# Designing a Minibinder Against UreE

The target is the urease accessory protein UreE from Sphingobacterium.

Target sequence: MIFIEKLPQDLVVQQNEVDFLELEWYEVNRTYLKRKTVLGVPVKIQWTEKLTLQDGQVIYQDEGVSIRIRIKECLCILLTSDSIHTIGKFCYDVGNRHLPIFQVSDQRIAVSYDARLFQALKEKYEDQVVLEEMKLLPNTALKAFGNFI

Starting binder sequence: SREEIREEFRDFIRRNASRIREQNVPEEQTPLFLLQALGAQYGRSPRGEDLADFFLELMEDNPEELKALIREALERQ

All structures and binding outcomes here are computational estimates, and none has been measured.

## 1. Gln23Leu and Gln29Arg

The starting binder is our first template, the best design so far, on which each step builds. Its Gln23, in helix 1, rests against target Lys143, while Gln29, in helix 2, grazes target Gln103 and Leu142.

The double variant gains predicted affinity and becomes the template. Leu23 keeps the Lys143 contact, and Arg29 reaches a hydrogen bond with the backbone of target Asn139. The swaps come together, so neither can take the credit alone.

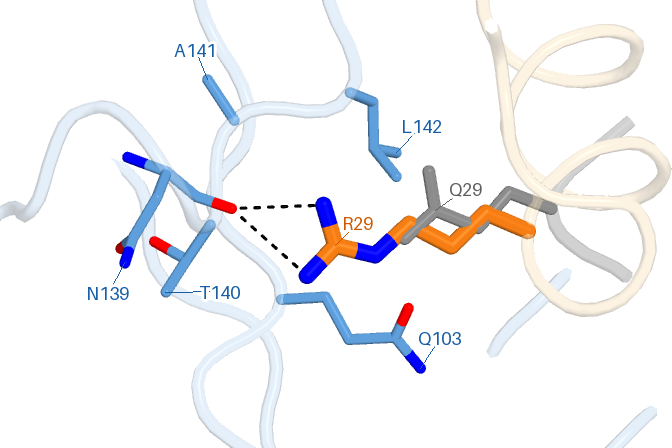
Gln29Arg near target Gln103, Asn139 and Leu142, with the old side chain gray, the new one orange and target residues blue. Dashes in these pictures mark polar contacts in a single prediction; the text follows the consensus of the predictions, so the two can differ.

## 2. Leu56Ala

Binder Leu56, in helix 3, lies against target His85, Gly88 and Lys89.

Carrying Leu56Ala, the binder roughly matches the template in predicted strength, so the template stays. Alanine loses Gly88 but still touches the other two. New salt bridges, from binder Arg44 to target Asp93 and binder Asp53 to target Lys89, may offset the smaller side chain.

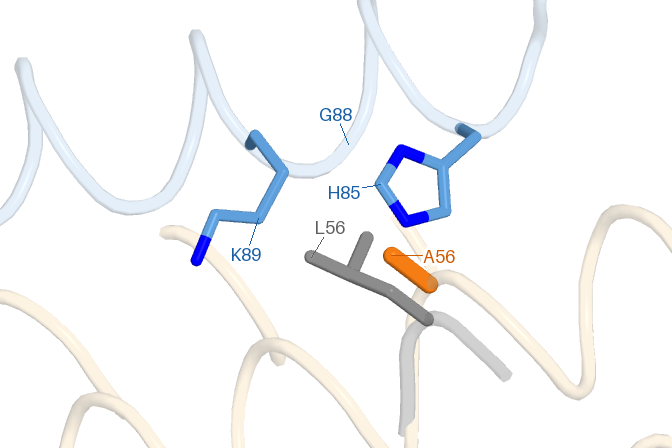
Leu56Ala beside target His85, Gly88 and Lys89.

## 3. Arg29Thr

Binder Arg29 supplies the hydrogen bond to target Asn139.

Modelled binding by this variant resembles that of the template, which is kept. Threonine only brushes target Gln103 and Leu142, and binder Gln36 loses its bond to target Ala144. The Asn139 bond therefore seems dispensable.

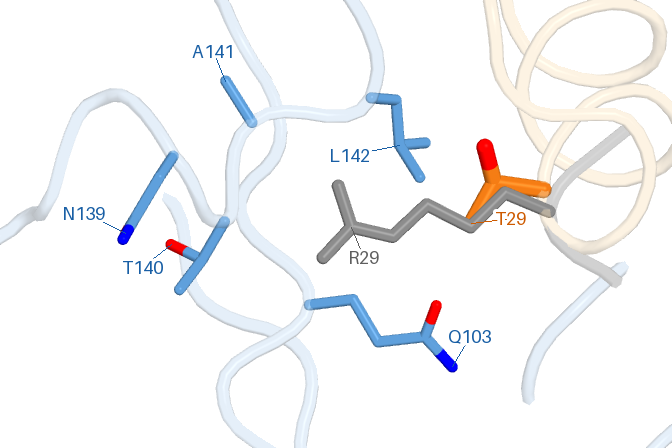
Arg29Thr near target Gln103, Asn139 and Leu142.

## 4. Leu38Thr

Binder Leu38, in helix 2, leans on target Tyr92.

The prediction is near parity, and Leu38 stays. Threonine still meets the ring, although binder Gly48 loses its backbone hydrogen bond to it. A smaller side chain with a methyl group apparently suffices.

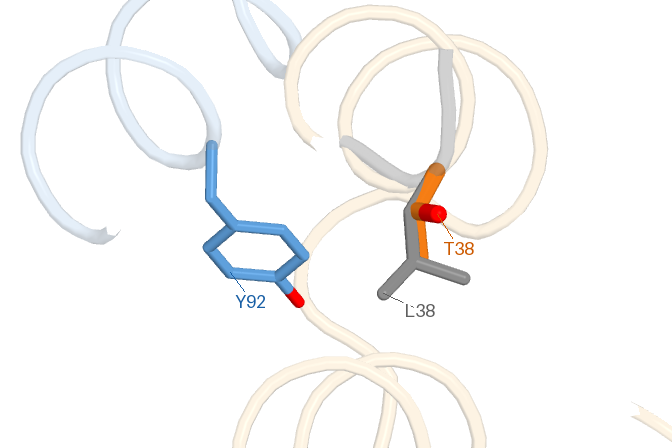
Leu38Thr beside target Tyr92.

## 5. Leu35Tyr

Binder Leu35, in helix 2, sits over target Gly88.

The variant's predicted binding falls far below the template's, and the swap is dropped. Tyrosine still touches Gly88, but binder Leu56 no longer does, and binder Glu49 loses its salt bridge to target Lys89. Glycine lets a partner helix approach closely, and the bulky ring probably disturbs that fit.

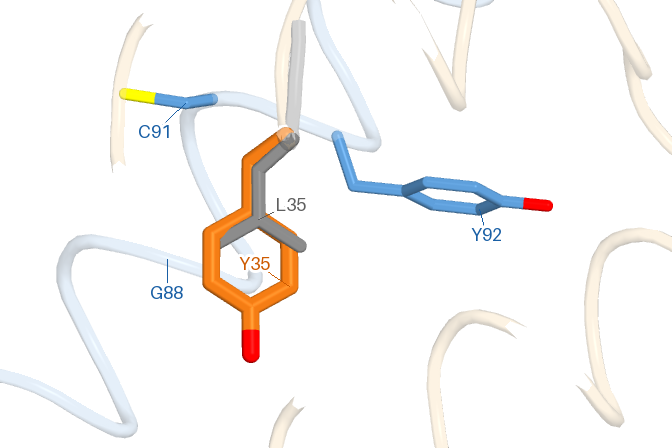
Leu35Tyr with target Gly88, Cys91 and Tyr92.

## 6. Arg44Asp

Binder Arg44, in a loop, lies near target Arg97, another positive charge.

The Arg44Asp variant gains predicted affinity and becomes the template. Aspartate makes only glancing contact with target Asn96, and a few contacts elsewhere disappear. The likely benefit is relief of charge repulsion.

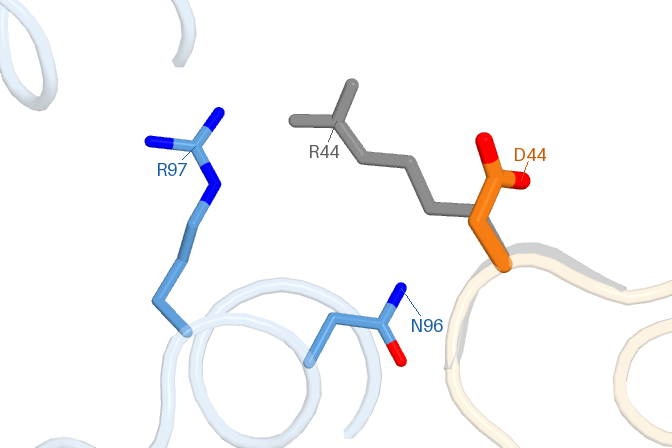
Arg44Asp near target Asn96 and Arg97.

## 7. Leu56Phe

Binder Leu56 again covers target His85, Gly88 and Lys89.

With Leu56Phe, the modelled interaction is weaker than the template's, so leucine stays. Phenylalanine touches the same residues, while the bond from binder Gly48 to target Tyr92 disappears. Since alanine is tolerated, this site may accept less bulk more readily than more.

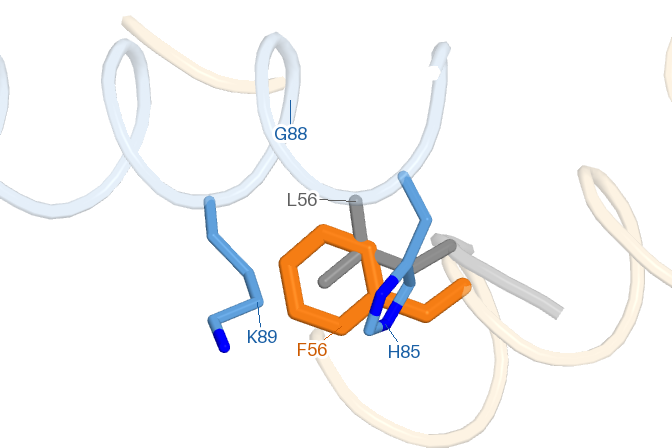
Leu56Phe beside target His85, Gly88 and Lys89.

## 8. Arg19Leu

Binder Arg19, in helix 1, hydrogen-bonds to the backbone of target Lys143 and Ala144.

Predicted binding by this variant trails the template's, and Arg19 is retained. Leucine finds no lasting contact, and binder Gln36 also loses its bond to Ala144. This target loop seems to reward a long donor that can reach its backbone carbonyls.

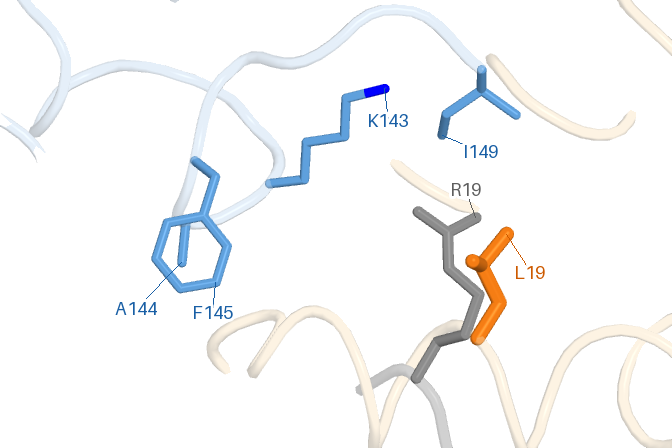
Arg19Leu near target Lys143, Ala144 and Phe145.

## 9. Arg29His and Leu38Ser

Binder Arg29 bonds to target Asn139 and touches Thr140, while binder Leu38 rests on target Tyr92.

The pair brings a large predicted loss and is discarded. His29 lies against target Leu142, and Ser38 still meets Tyr92. Bonds from binder Arg19 to target Lys143 and binder Gln36 to target Ala144 vanish. Serine may offer the ring too little nonpolar surface, but the two swaps cannot be separated.

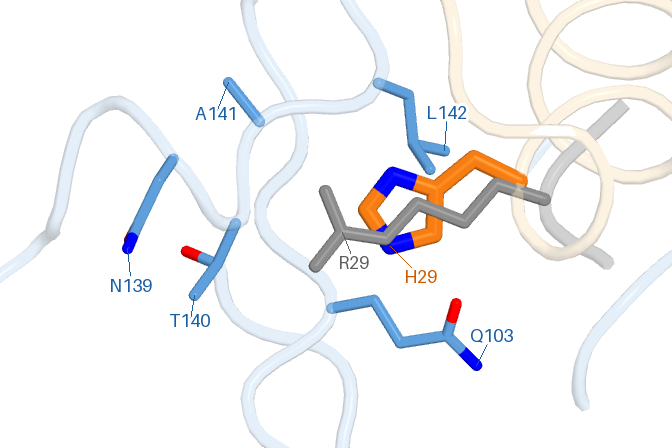
Arg29His near target Asn139, Thr140 and Leu142.

## 10. Gly39Val

Binder Gly39, in helix 2, lightly contacts target Tyr92, Gly95 and Asn96.

In the prediction, the variant badly underperforms the template, and glycine stays. No reliable binding arrangement emerges, so there are no new contacts to interpret. Plausibly, the helices pass too closely here to admit a branched side chain.

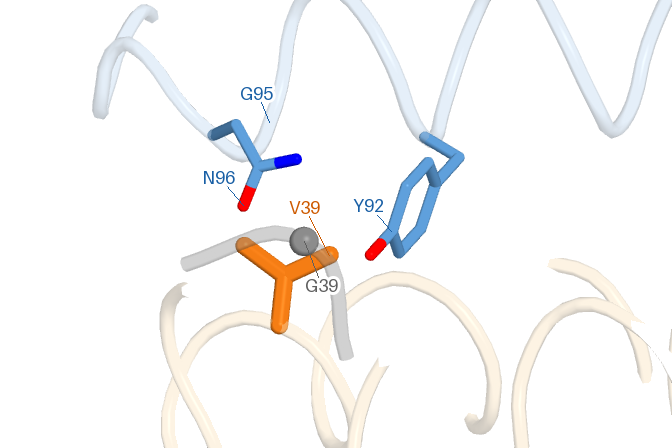
Gly39Val near target Tyr92, Gly95 and Asn96.

## 11. Leu32Tyr and Gln36Trp

Both positions lie in binder helix 2. Leu32 nestles against target Ile87, Cys91 and Leu142. Gln36 bonds to the backbone of target Leu99 and Ala144 and touches Ile101.

The double variant loses predicted affinity and is set aside. Tyr32 trades Leu142 for target Gly88 and Gln103. Trp36 keeps the Leu99 bond and spreads to target residues including Val94 and Phe148, but gives up Ala144. Broader contact need not mean better fit, though either ring could be responsible.

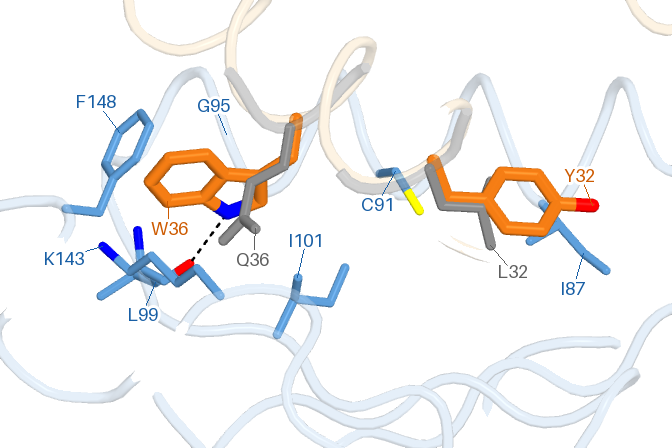
Gln36Trp and Leu32Tyr among target Ile87, Cys91, Leu99, Ile101 and Phe148.

## 12. Leu56Glu

Binder Leu56 presents a nonpolar surface to target His85, Gly88 and Lys89.

Carrying Leu56Glu, the binder is predicted to interact far more weakly, and the template stands. Glutamate hydrogen-bonds to His85 and the Lys89 backbone but leaves Gly88. Those bonds probably cannot repay the cost of stripping water from a charged group.

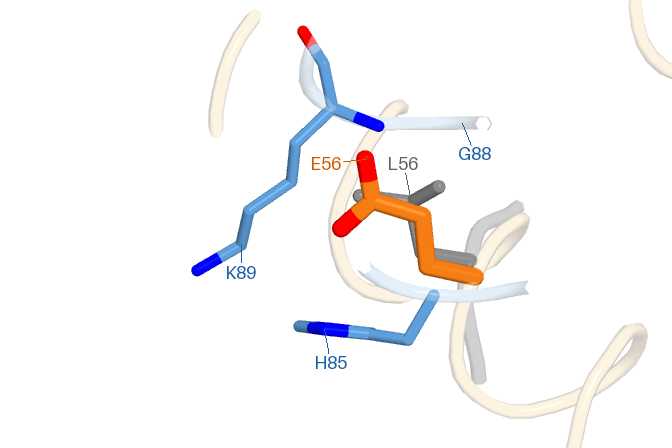
Glu replacing Leu56 of the binder, beside target His85, Gly88 and Lys89.

## 13. Glu75Ala

Binder Glu75, in helix 4, has no persistent contact with the target.

Computed binding resembles the template's, and the swap is not adopted. Alanine makes no contact either, as expected away from the interface.

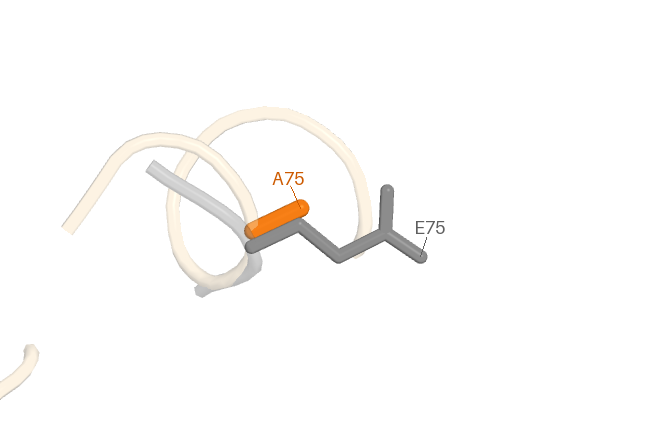
Glu75Ala, with no target residue close enough to be drawn.

## 14. Gln36Leu

Binder Gln36 links to the backbone of target Leu99 and Ala144.

The result is a predicted loss of affinity, so glutamine stays. Leucine touches target Gly95, Ile101, Leu142 and Ala144, but its side chain cannot hydrogen-bond. Despite the nonpolar neighbours, this pocket appears to prefer an amide that satisfies its backbone groups.

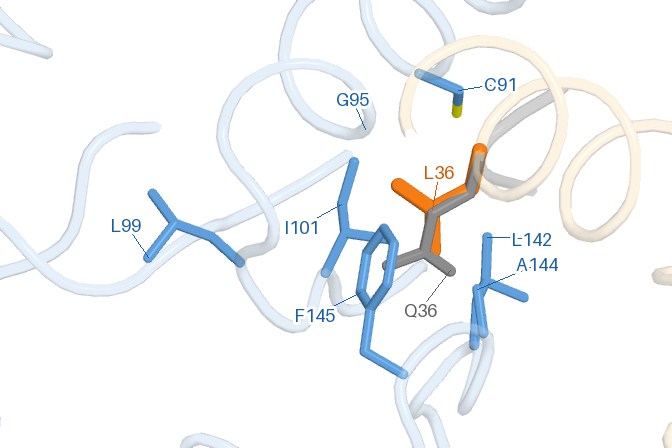
Gln36Leu among target Leu99, Ile101, Leu142 and Ala144.

## 15. Glu49Phe

Binder Glu49, in helix 3, forms a salt bridge with target Lys89.

The variant's modelled binding parallels that of the template, which remains. Phenylalanine settles against target Tyr92, and binder Asp44 gains a hydrogen bond to target Asn96. These may compensate, or the salt bridge may be worth little.

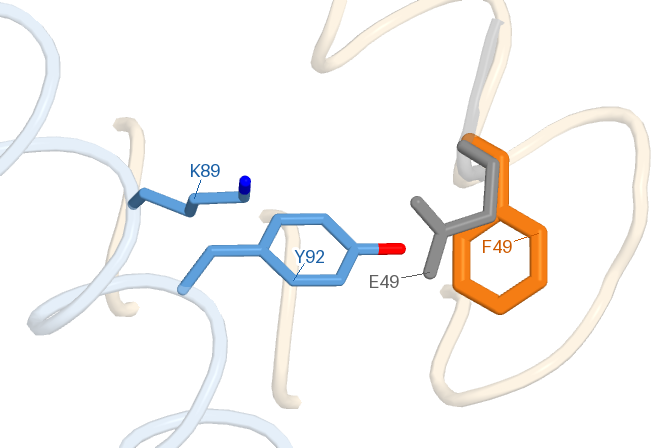
Glu49Phe near target Lys89 and Tyr92.

## 16. Leu35Glu

Binder Leu35 covers target Gly88 with a compact nonpolar side chain.

The Leu35Glu variant loses a great deal of predicted affinity and is dropped. The binder docks differently, with Glu35 forming a salt bridge to target Arg30. The original site probably cannot accommodate a buried charge.

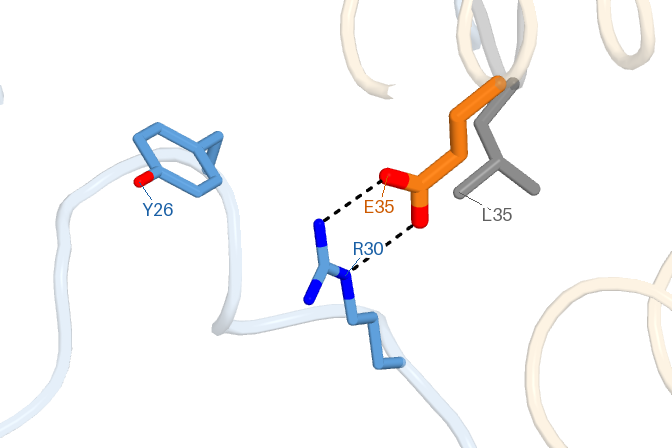
Leu35Glu near target Tyr26 and Arg30, with the old binder laid onto the new pose.

## 17. Ala52Ile

Binder Ala52, in helix 3, touches target Tyr92.

With Ala52Ile, the predicted interaction roughly matches the template's, and alanine stays. Isoleucine meets the same ring, while binder Gly48 loses its bond to it. There seems to be room for more bulk but no net reward.

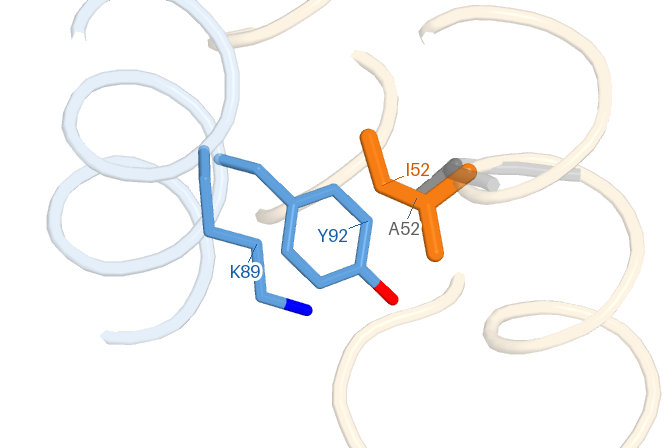
Ala52Ile near target Lys89 and Tyr92.

## 18. Arg19Ser and Glu49Lys

Binder Arg19 bonds to the backbone of target Lys143 and Ala144, while binder Glu49 pairs with target Lys89.

Modelled binding trails the template's, and neither swap is kept. Ser19 has no stable contact, and Lys49 loses the salt bridge and only skims target Tyr92. Losing Arg19 could suffice, as step 8 suggests, but placing lysine near Lys89 may also contribute.

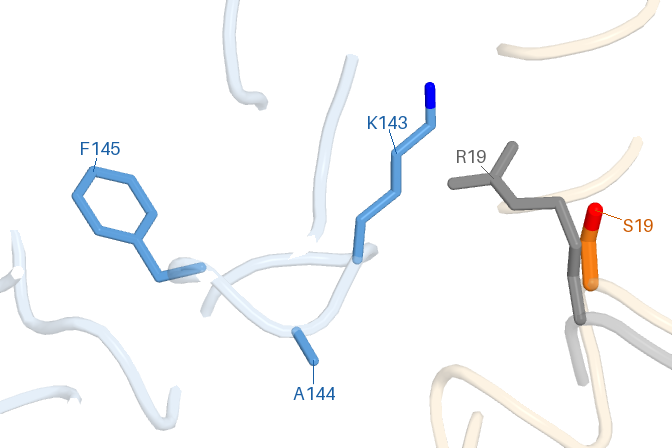
Arg19Ser near target Lys143, Ala144 and Phe145.

## 19. Ala40Val

Binder Ala40, in helix 2, shares a backbone-to-backbone hydrogen bond with target Gly95.

The swap yields a predicted affinity gain and is carried forward. Valine keeps that bond, fits against target Gly95, His98 and Phe145, and adds a backbone hydrogen bond to His98. Its extra methyl groups likely fill space that alanine leaves open.

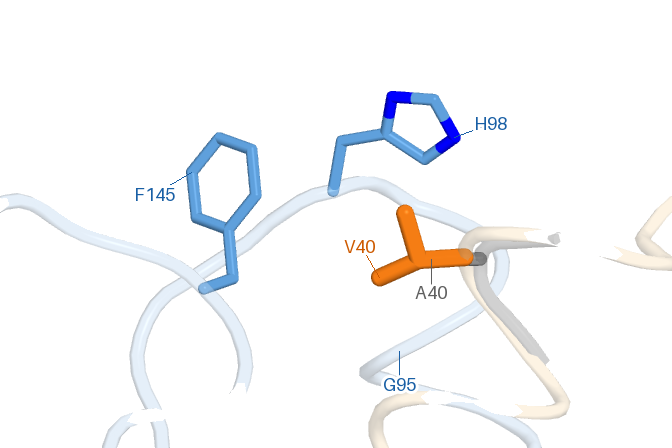
Ala40Val among target Gly95, His98 and Phe145.

## What this target wants

The best design carries Gln23Leu, Gln29Arg, Ala40Val and Arg44Asp. Its modelled interface is confident, and its predicted binding far exceeds that of the starting binder.

Final binder sequence: SREEIREEFRDFIRRNASRIRELNVPEERTPLFLLQALGVQYGDSPRGEDLADFFLELMEDNPEELKALIREALERQ

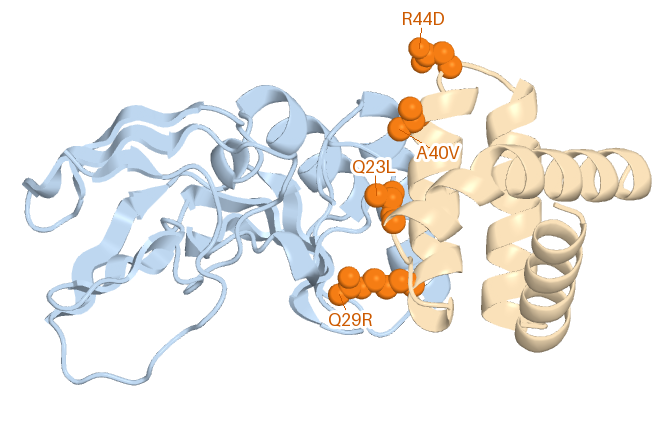
The final complex, with the target pale blue, the binder pale orange and side chains that differ from the start shown as orange spheres.

The predictions favor a close, largely nonpolar fit of binder helices 2 and 3 against the target helix bearing Gly88 and Tyr92. On the binder, that means leucine at 35, glycine at 39, leucine or alanine at 56, and valine at 40 to reach target His98 and Phe145. Binder Leu32 and Met59 extend this surface, while Leu23 and Phe33 meet target Lys143.

For polar contacts, the predictions favor binder Gln36 and Arg19, which can reach the backbone of target loops, and aspartate over arginine at binder position 44, near target Arg97. Binder positions 29, 38, 49 and 52 each tolerate the single swap tried there.

They disfavor aromatic bulk or negative charge at binder positions 35 and 56, valine at 39, and nonpolar replacements for the hydrogen-bonding side chains at 19 and 36.